Side-chain changes in a minibinder against Ornithinimicrobium glyoxalase

The target is a glyoxalase from Ornithinimicrobium.

Target sequence: MVTVDCEDPHELAGFWQRAMGAETAHESEDFVVLTGEPRLAFQRVEQPSAGKNRLHLDLAGTDRTTEVARLVELGAEVVRNHDVDGFAWTVMRDPAGNEFCVADAED

Starting binder: SLYLMVRFYDDDKVYFIFYPPSETESEAEKKIEKLKEKGLVPDDIEVYPEKDDGKWVIVAVADRDLKESDAAKFKIFRALR

The predicted pose of the binder on its target:
């Protein structure tokens, strides 16, 4: 289980539930768990870490451009795009400000 | 659909954890052997199976500032699916 610290676990879990096509496995006032492998969990904390986090999510999808557009509709933000040695990925920010990457799952 | 990988930083290392896990260590080891046969594991990246909640994830470890690690992790992910 991978745990993300956040100010509002219900709002952030709602975003990631829709992003991943997951269901709620457990929900309490300060803690939400989504289905999946790994399971994503969201823990209420007053001041989530600012700056460089020890934990970073990386996603791969069938069509990166389509997935990025869908994630923006769900409330994510595009930060920047990268292309290194023919591998492209997009850095995004979730509604809580956590950065994550999206790449193509296939060539 | 989206597939999830997790990146974890500890001291001067970065760890990439690839899901879903294998049911046995032997299955994970066979996947790692295939990655090496395809030349998908750079010399400066170590890859090994790790037990996680009764199953076996694949872990790749690189120096924290290794720039090629981002491309390498996506190549490994694509090979593992």
């Amino acid at each position: 289980m991978v745990t993300v610290d956040c100010e509002d676990p219900h709002e952030l879990a709602g975003f990631w539930q829709r992003a991943m096509g997951a269901e709620t496995a457990h929900e309490s006032e300060d803690f939400v768990v989504l289905t999946g492998e790994p399971r994503l969990a969201f823990q209420r904390v007053e001041q989530p870490s600012a700056g460089k986090n020890r934990l970073h999510l990386d996603l791969a999808g069938t069509d990166r451009t389509t997935e990025v557009a869908r994630l923006v509709e769900l409330g994510a933000e595009v930060v920047r795009n990268h292309d290194v040695d023919g591998f492209a990925w997009t850095v995004m920010r979730d509604p809580a400000g956590n950065e994550f990457c999206v790449a193509d799952a296939e060539d | 659909s989206l597939y999830l990988m997790v990146r974890f930083y500890d001291d001067d290392k970065v760890y990439f954890i690839f899901y879903p896990p294998s049911e046995t260590e032997s299955e994970a080891e066979k996947k790692i052997e295939k990655l090496k046969e395809k030349g998908l594991v750079p010399d400066d990246i170590e890859v090994y199976p790790e037990k996680d909640d009764g199953k076996w994830v694949i872990v790749a470890v690189a120096d924290r500032d290794l720039k090629e690690s981002d491309a390498a992790k996506f190549k490994i992910f694509r090979a593992l699916r």

Every structure and every shift in binding described here is a prediction, not a measurement.

Q: What does L4R+R7Q, in the binder's first strand, do to the starting design?

A: Predicted affinity is lower, so the start remains the running best. Binder L4 nestles among target P38, L40, L57 and L59, whereas arginine reaches only target M20. Q7 keeps the backbone hydrogen bond to target H56 but loses the salt bridge to D58. Charge at a hydrophobic patch and the missing bridge are both plausible costs.

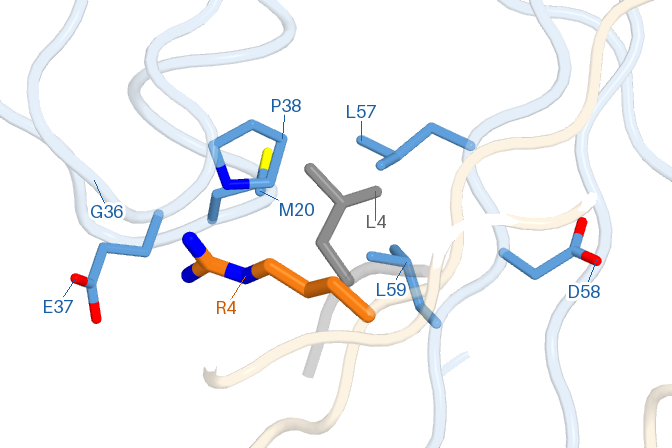
L4R near target M20, P38, L57 and L59, with the old side chain gray, the new one orange and target residues blue. Each close-up shows one of several predicted models, with close polar atoms joined by dashes; the text follows the consensus of the predictions, so the two can differ.

Q: What about R7H+K55I, in the first and fourth strands?

A: Predicted affinity is about the same, and neither change is kept. H7 hydrogen-bonds to target D58 in place of the salt bridge, while I55 gives up a bridge to target E37. Binder Y9 also leaves target R54, so these contacts appear dispensable here.

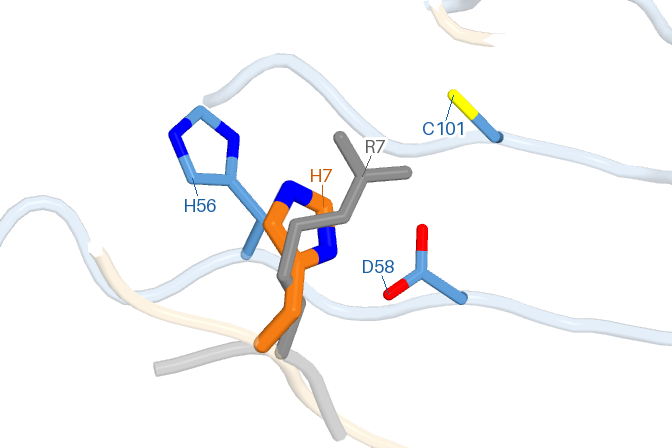
R7H beside target H56 and D58.

Q: How does S1T+V6E, near the binder's N-terminus, fare?

A: This variant has lower predicted affinity and is dropped. T1 gains a backbone hydrogen bond to target E67, position 6 shifts from target V2 to L55, and binder Y9 parts from target R54. A carboxylate among nonpolar side chains may be the problem, though its effect is not isolated.

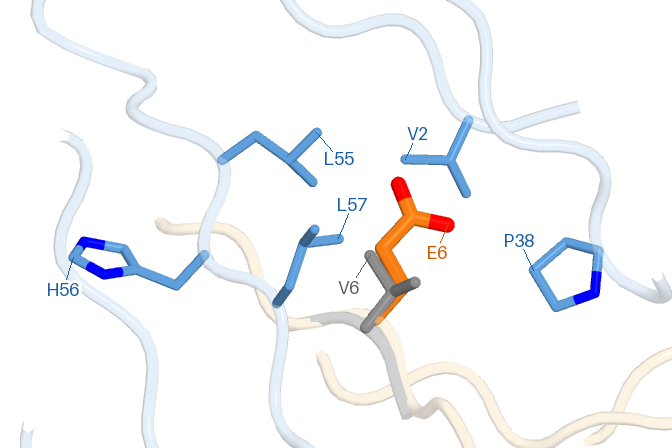
V6E among target V2, L55 and L57.

Q: What follows from Y9W+A71L, in the first strand and second helix?

A: Predicted affinity hardly moves, and the start stays. W9 retains target R54 and spreads onto L55 and H56, while L71 rests against target F87, which alanine only grazes. Losses elsewhere, between binder L4 and target L59 and between binder R78 and target A105, may offset this.

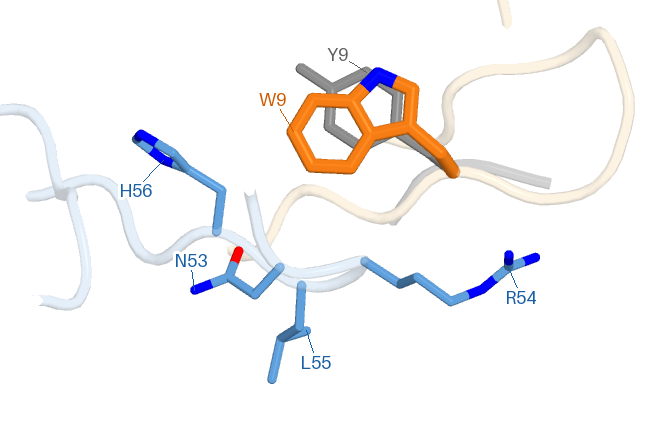
Y9W alongside target R54, L55 and H56.

Q: And R7Y+P21Q, which pairs a strand change with a loop change?

A: Predicted affinity is lower, so both are discarded. Y7 lies against target H56 and D58 but cannot form arginine's salt bridge. Q21 trades packing against target E37 for a backbone hydrogen bond, and binder K55 loses its bridge to that glutamate. Leaving target D58 without a polar bond from position 7 may contribute.

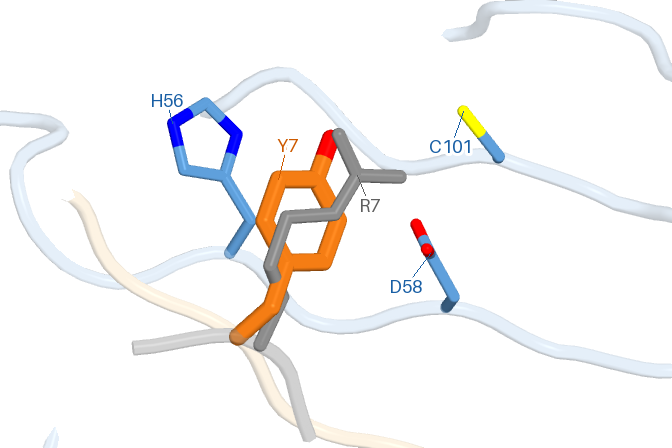
R7Y next to target H56 and D58.

Q: What happens when Y3M+F77M replaces two aromatic rings?

A: The result is lower predicted affinity, and the rings stay. In the strand, M3 keeps the backbone bond to target A60 but loses A105. In the helix, M77 moves from target A60 and A105 to L59 and A60. Flexible chains may fill this corner less well, although binder L4 and Y9 also lose contacts.

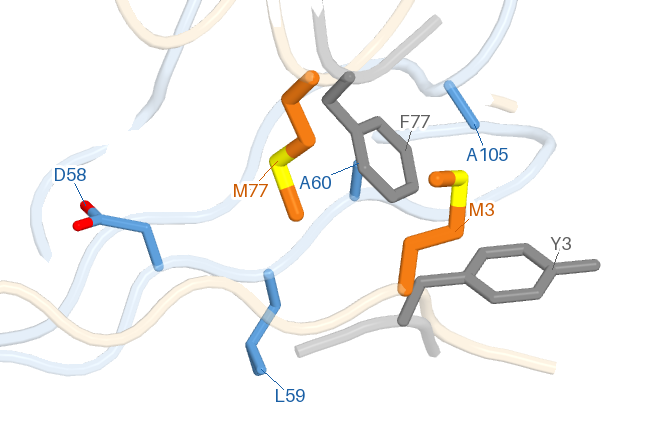
Y3M+F77M around target L59, A60 and A105.

Q: What does Y19F+D70V do, in a loop and the second helix?

A: Predicted affinity is much higher, and this becomes the running best. F19 keeps target P38 and leaves E37, while V70 sits against target W89 as aspartate does. Binder A71 now reaches target V84 and binder F74 reaches target D58, though K55 loses its salt bridge. Shedding a hydroxyl and a charge plausibly makes these surfaces cheaper to bury, but neither change can take sole credit.

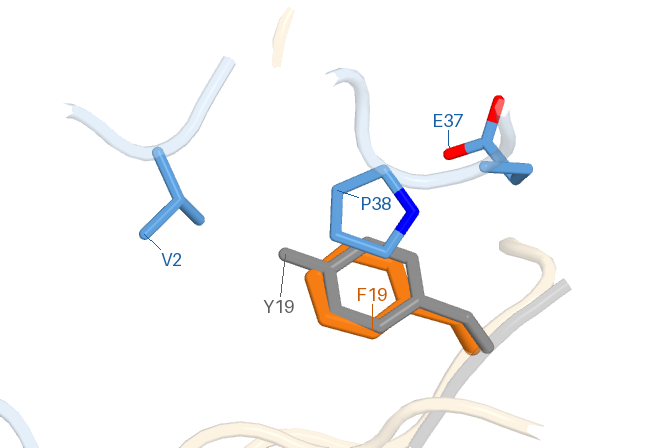
Y19F near target V2, E37 and P38.

Q: From this design, where does Y9F+A71K lead?

A: To much lower predicted affinity, so the running best stands. F9 keeps its backbone bond to target R54 but no longer packs there. K71 forms a salt bridge with target D85 while abandoning V84 and F87, and binder V6, K73 and F77 lose packing too. The new bridge apparently cannot repay these losses.

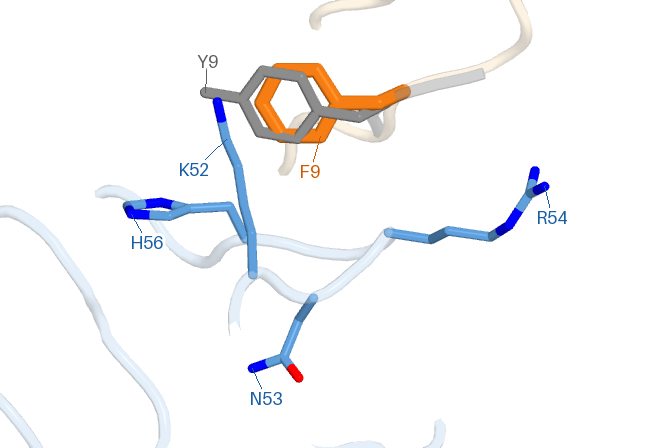
Y9F beside target N53, R54 and H56.

Q: What comes of replacing two lysines in the second helix, K67E+K73M?

A: Predicted affinity is higher, and both changes carry forward. Binder K67 has no lasting partner, but glutamate there hydrogen-bonds to target H82 and lies against H82, V84 and W89. M73 surrenders the salt bridge to target D58, while binder A71 gains target W89 and binder F74 gains target C101. A better-seated helix may outweigh the lost bridge.

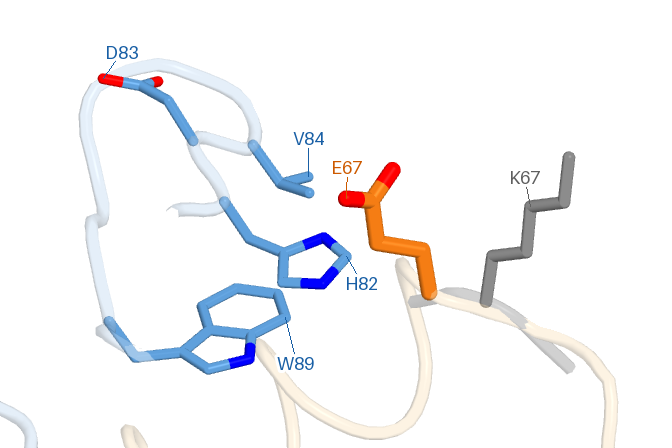
K67E with target H82, V84 and W89.

Q: In the same helix, how does A71N+F74V compare?

A: Its predicted affinity is lower, and it is set aside. Binder F74 spans target D58, F87, W89, C101 and A103, of which valine reaches only F87. N71 also turns to target F87, leaving V84 and W89. Together the changes uncover much of a nonpolar surface, which probably explains the drop.

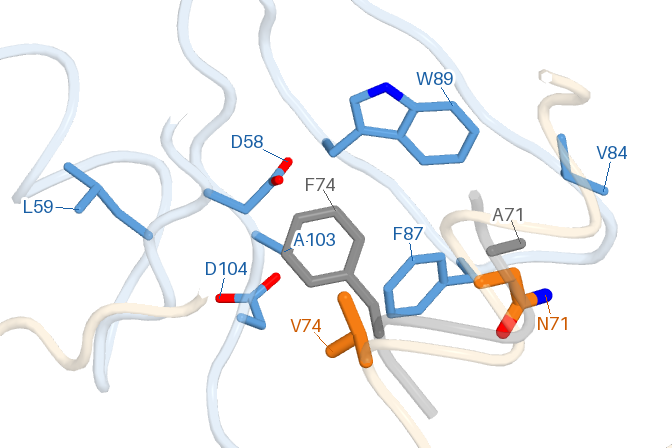
A71N+F74V facing target V84, F87, W89 and A103.

Q: What about M5F+R64E, in the first strand and a loop?

A: Higher predicted affinity makes this the running best. Like methionine, F5 pairs with the backbone of target D58 and leans on that residue. Position 64 has no stable contact before or after, and binder Y3 and R81 lose packing against target A105. These contacts do not explain the gain.

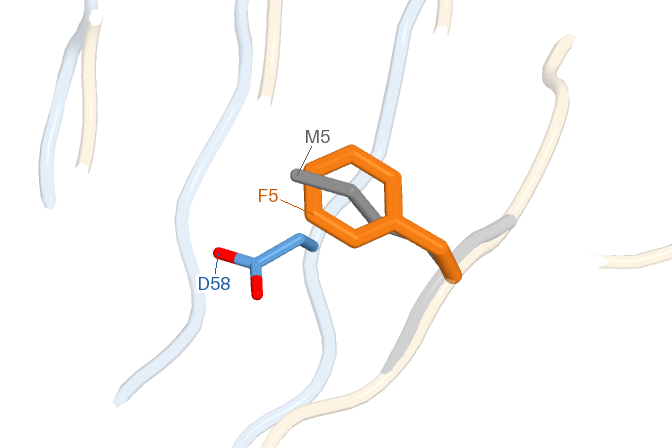
M5F against target D58.

Q: Suppose methionine returns alongside another strand change, as Y3H+F5M?

A: Predicted affinity comes out lower, so Y3 and F5 stay. Both positions keep their backbone bonds, to target A60 and D58 respectively. However, binder L4 loses target L40 and L59, and binder V6 loses target L55. The strand may sit less snugly, even though binder K55 regains its bridge to target E37.

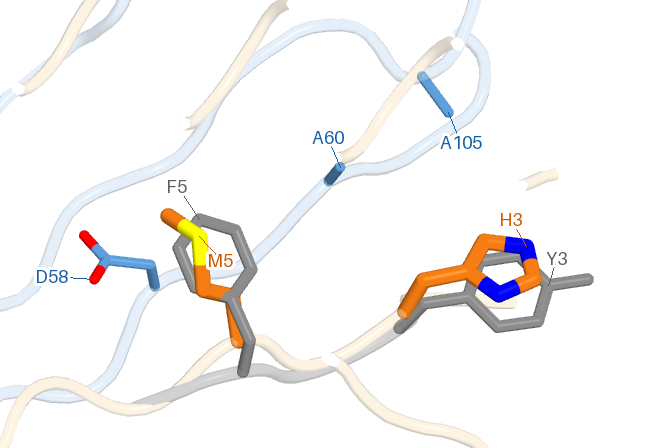
Y3H+F5M near target D58, A60 and A105.

Q: Along that strand, what is the effect of L2F+L4K?

A: Predicted affinity is far lower, and the variant is dropped. F2 adds target A60 and G61 to leucine's contacts. K4 loses target P38, L40 and L57, touching only M20 and L59. As with L4R, positive charge at this hydrophobic patch is the likely cost, although neither change is tested alone.

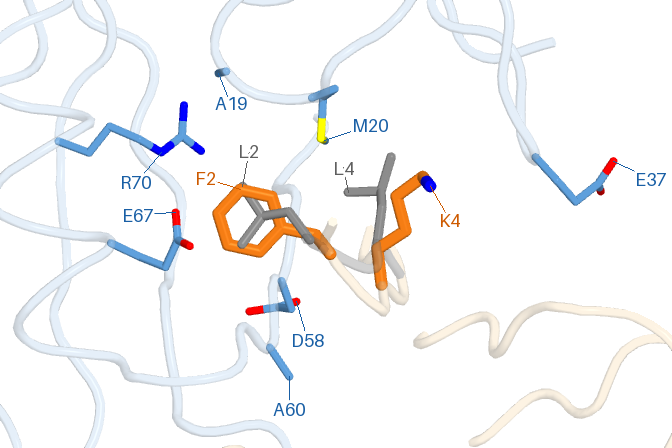
L2F+L4K with target M20, A60 and E67.

Q: How does Y3H+Y9F, toward either end of the strand, turn out?

A: Predicted affinity is essentially unchanged, and the running best stays. H3 preserves the backbone bond to target A60, and F9 both bonds to and rests on target R54. Since Y3H is tolerated here, F5M looks the likelier cause of the drop with Y3H+F5M.

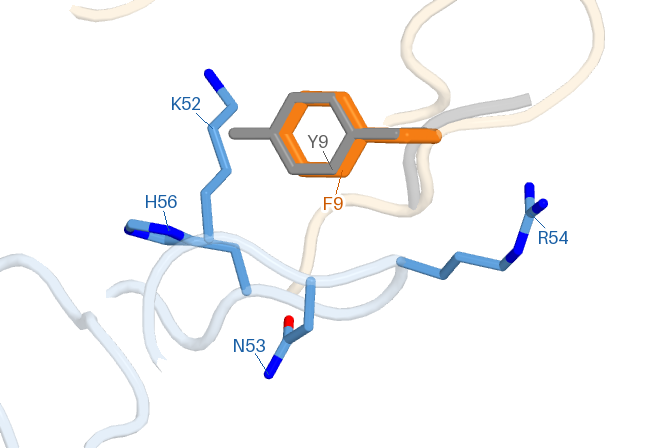
Y9F near target K52, N53 and R54.

Q: And A60G+A71K, in the binder's fourth strand and second helix?

A: There is little difference in predicted affinity, and neither is adopted. Binder position 60 stays out of the interface. K71 retains target V84 and W89, adds F87, hydrogen-bonds to the V84 backbone and forms a salt bridge with D85. These extra contacts bring the pair no net benefit.

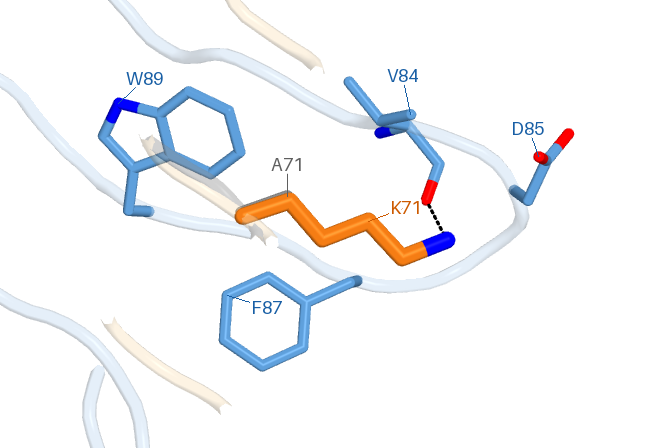
A71K among target V84, D85, F87 and W89.

Q: What does Y9F+A71K do on the present running best?

A: Predicted affinity stays about level, and the pair is not kept. F9 holds its packing against target R54 and adds a backbone bond to N53. K71 reaches target D85 without leaving V84 and W89, although binder E68 now lies near the like-charged D85. The contrast with this pair's earlier large drop suggests that the intervening changes let it fit without sacrificing packing.

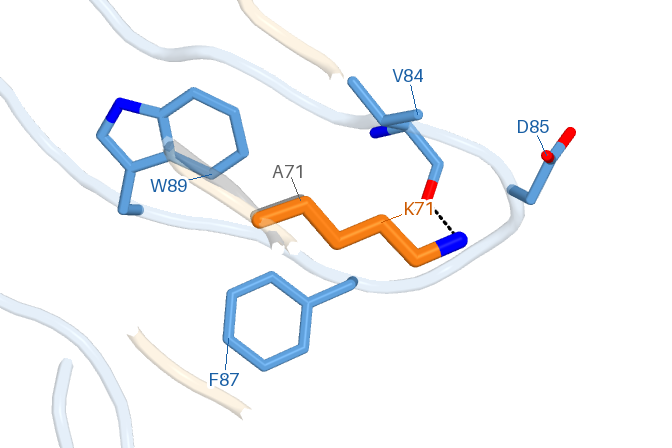
A71K beside target V84, D85 and W89.

Q: What about the strand neighbors Y9F+D10I?

A: Predicted affinity is similar, leaving the running best in place. F9 reproduces tyrosine's contacts with target R54. Binder D10 only brushes that arginine, and I10 finds no consistent partner. Neither the hydroxyl nor the carboxylate seems important here.

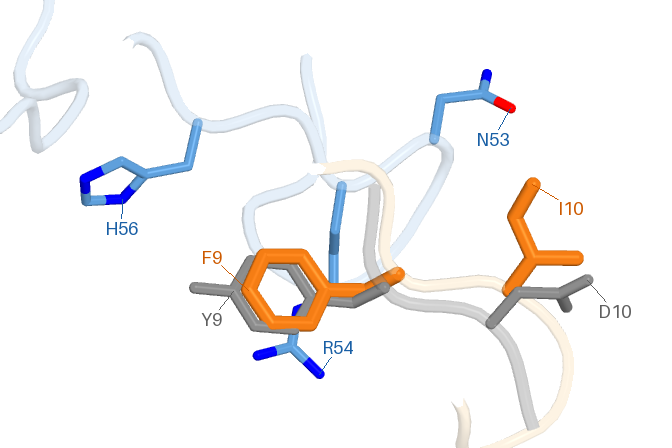
Y9F+D10I by target N53, R54 and H56.

Q: What results from Y3D+R78N, in the first strand and second helix?

A: Predicted affinity holds roughly steady, and the changes are not retained. D3 maintains the backbone bond to target A60. N78 loses target F87 and the salt bridge to D107, yet still lies against A105 and E106 and bonds to the backbone of D104 and E106. Those surviving contacts may be sufficient.

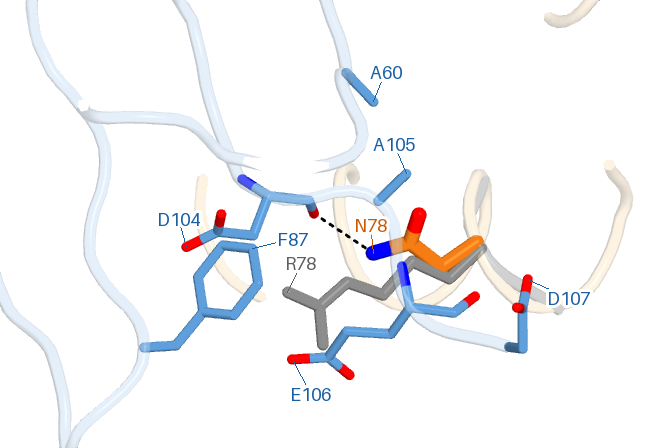
R78N with target F87, D104, E106 and D107.

The best design overall carries M5F+Y19F+R64E+K67E+D70V+K73M. Its predicted affinity is much higher than the starting binder's, and its interface is modelled with confidence.

Final binder: SLYLFVRFYDDDKVYFIFFPPSETESEAEKKIEKLKEKGLVPDDIEVYPEKDDGKWVIVAVADEDLEESVAAMFKIFRALR

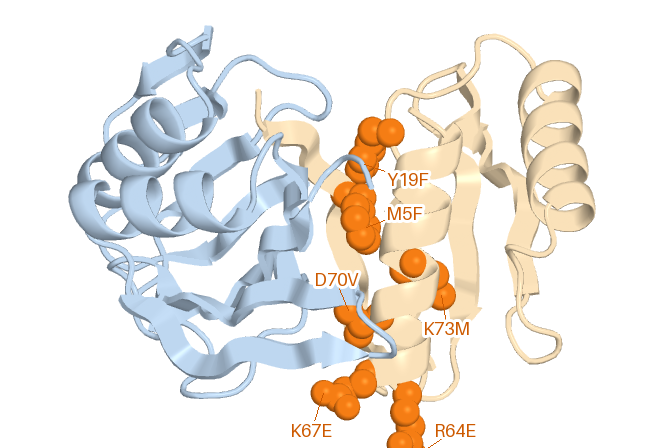
The final complex, with the target pale blue, the binder pale orange and side chains that differ from the start as orange spheres.

The predictions favor a binder strand whose positions 3, 5, 7 and 9 pair with the backbone of target A60, D58, H56 and R54. Binder position 3 accepts tyrosine, histidine or aspartate, and 9 can take other aromatics. Position 5 appears to prefer phenylalanine, and 7 a side chain that bonds to target D58, such as arginine or histidine. Between them, binder L4 and V6 are best left hydrophobic, facing target V2, P38, L40, L55, L57 and L59. Every variant with a charge at either position has lower predicted affinity.

On the binder's second helix, the predictions favor nonpolar V70 and A71 and a large F74 over target V84, F87, W89 and A103, with binder E67 bonding to target H82. Binder F77 covers target A60, position 78 suits a hydrogen-bond donor for the backbone of target D104 and E106, and loop residue F19 covers target P38. Because the changes come in pairs, these individual preferences are inferences. The broad pattern is to avoid giving up hydrophobic packing for a salt bridge, since several such bridges disappear without lowering predicted affinity.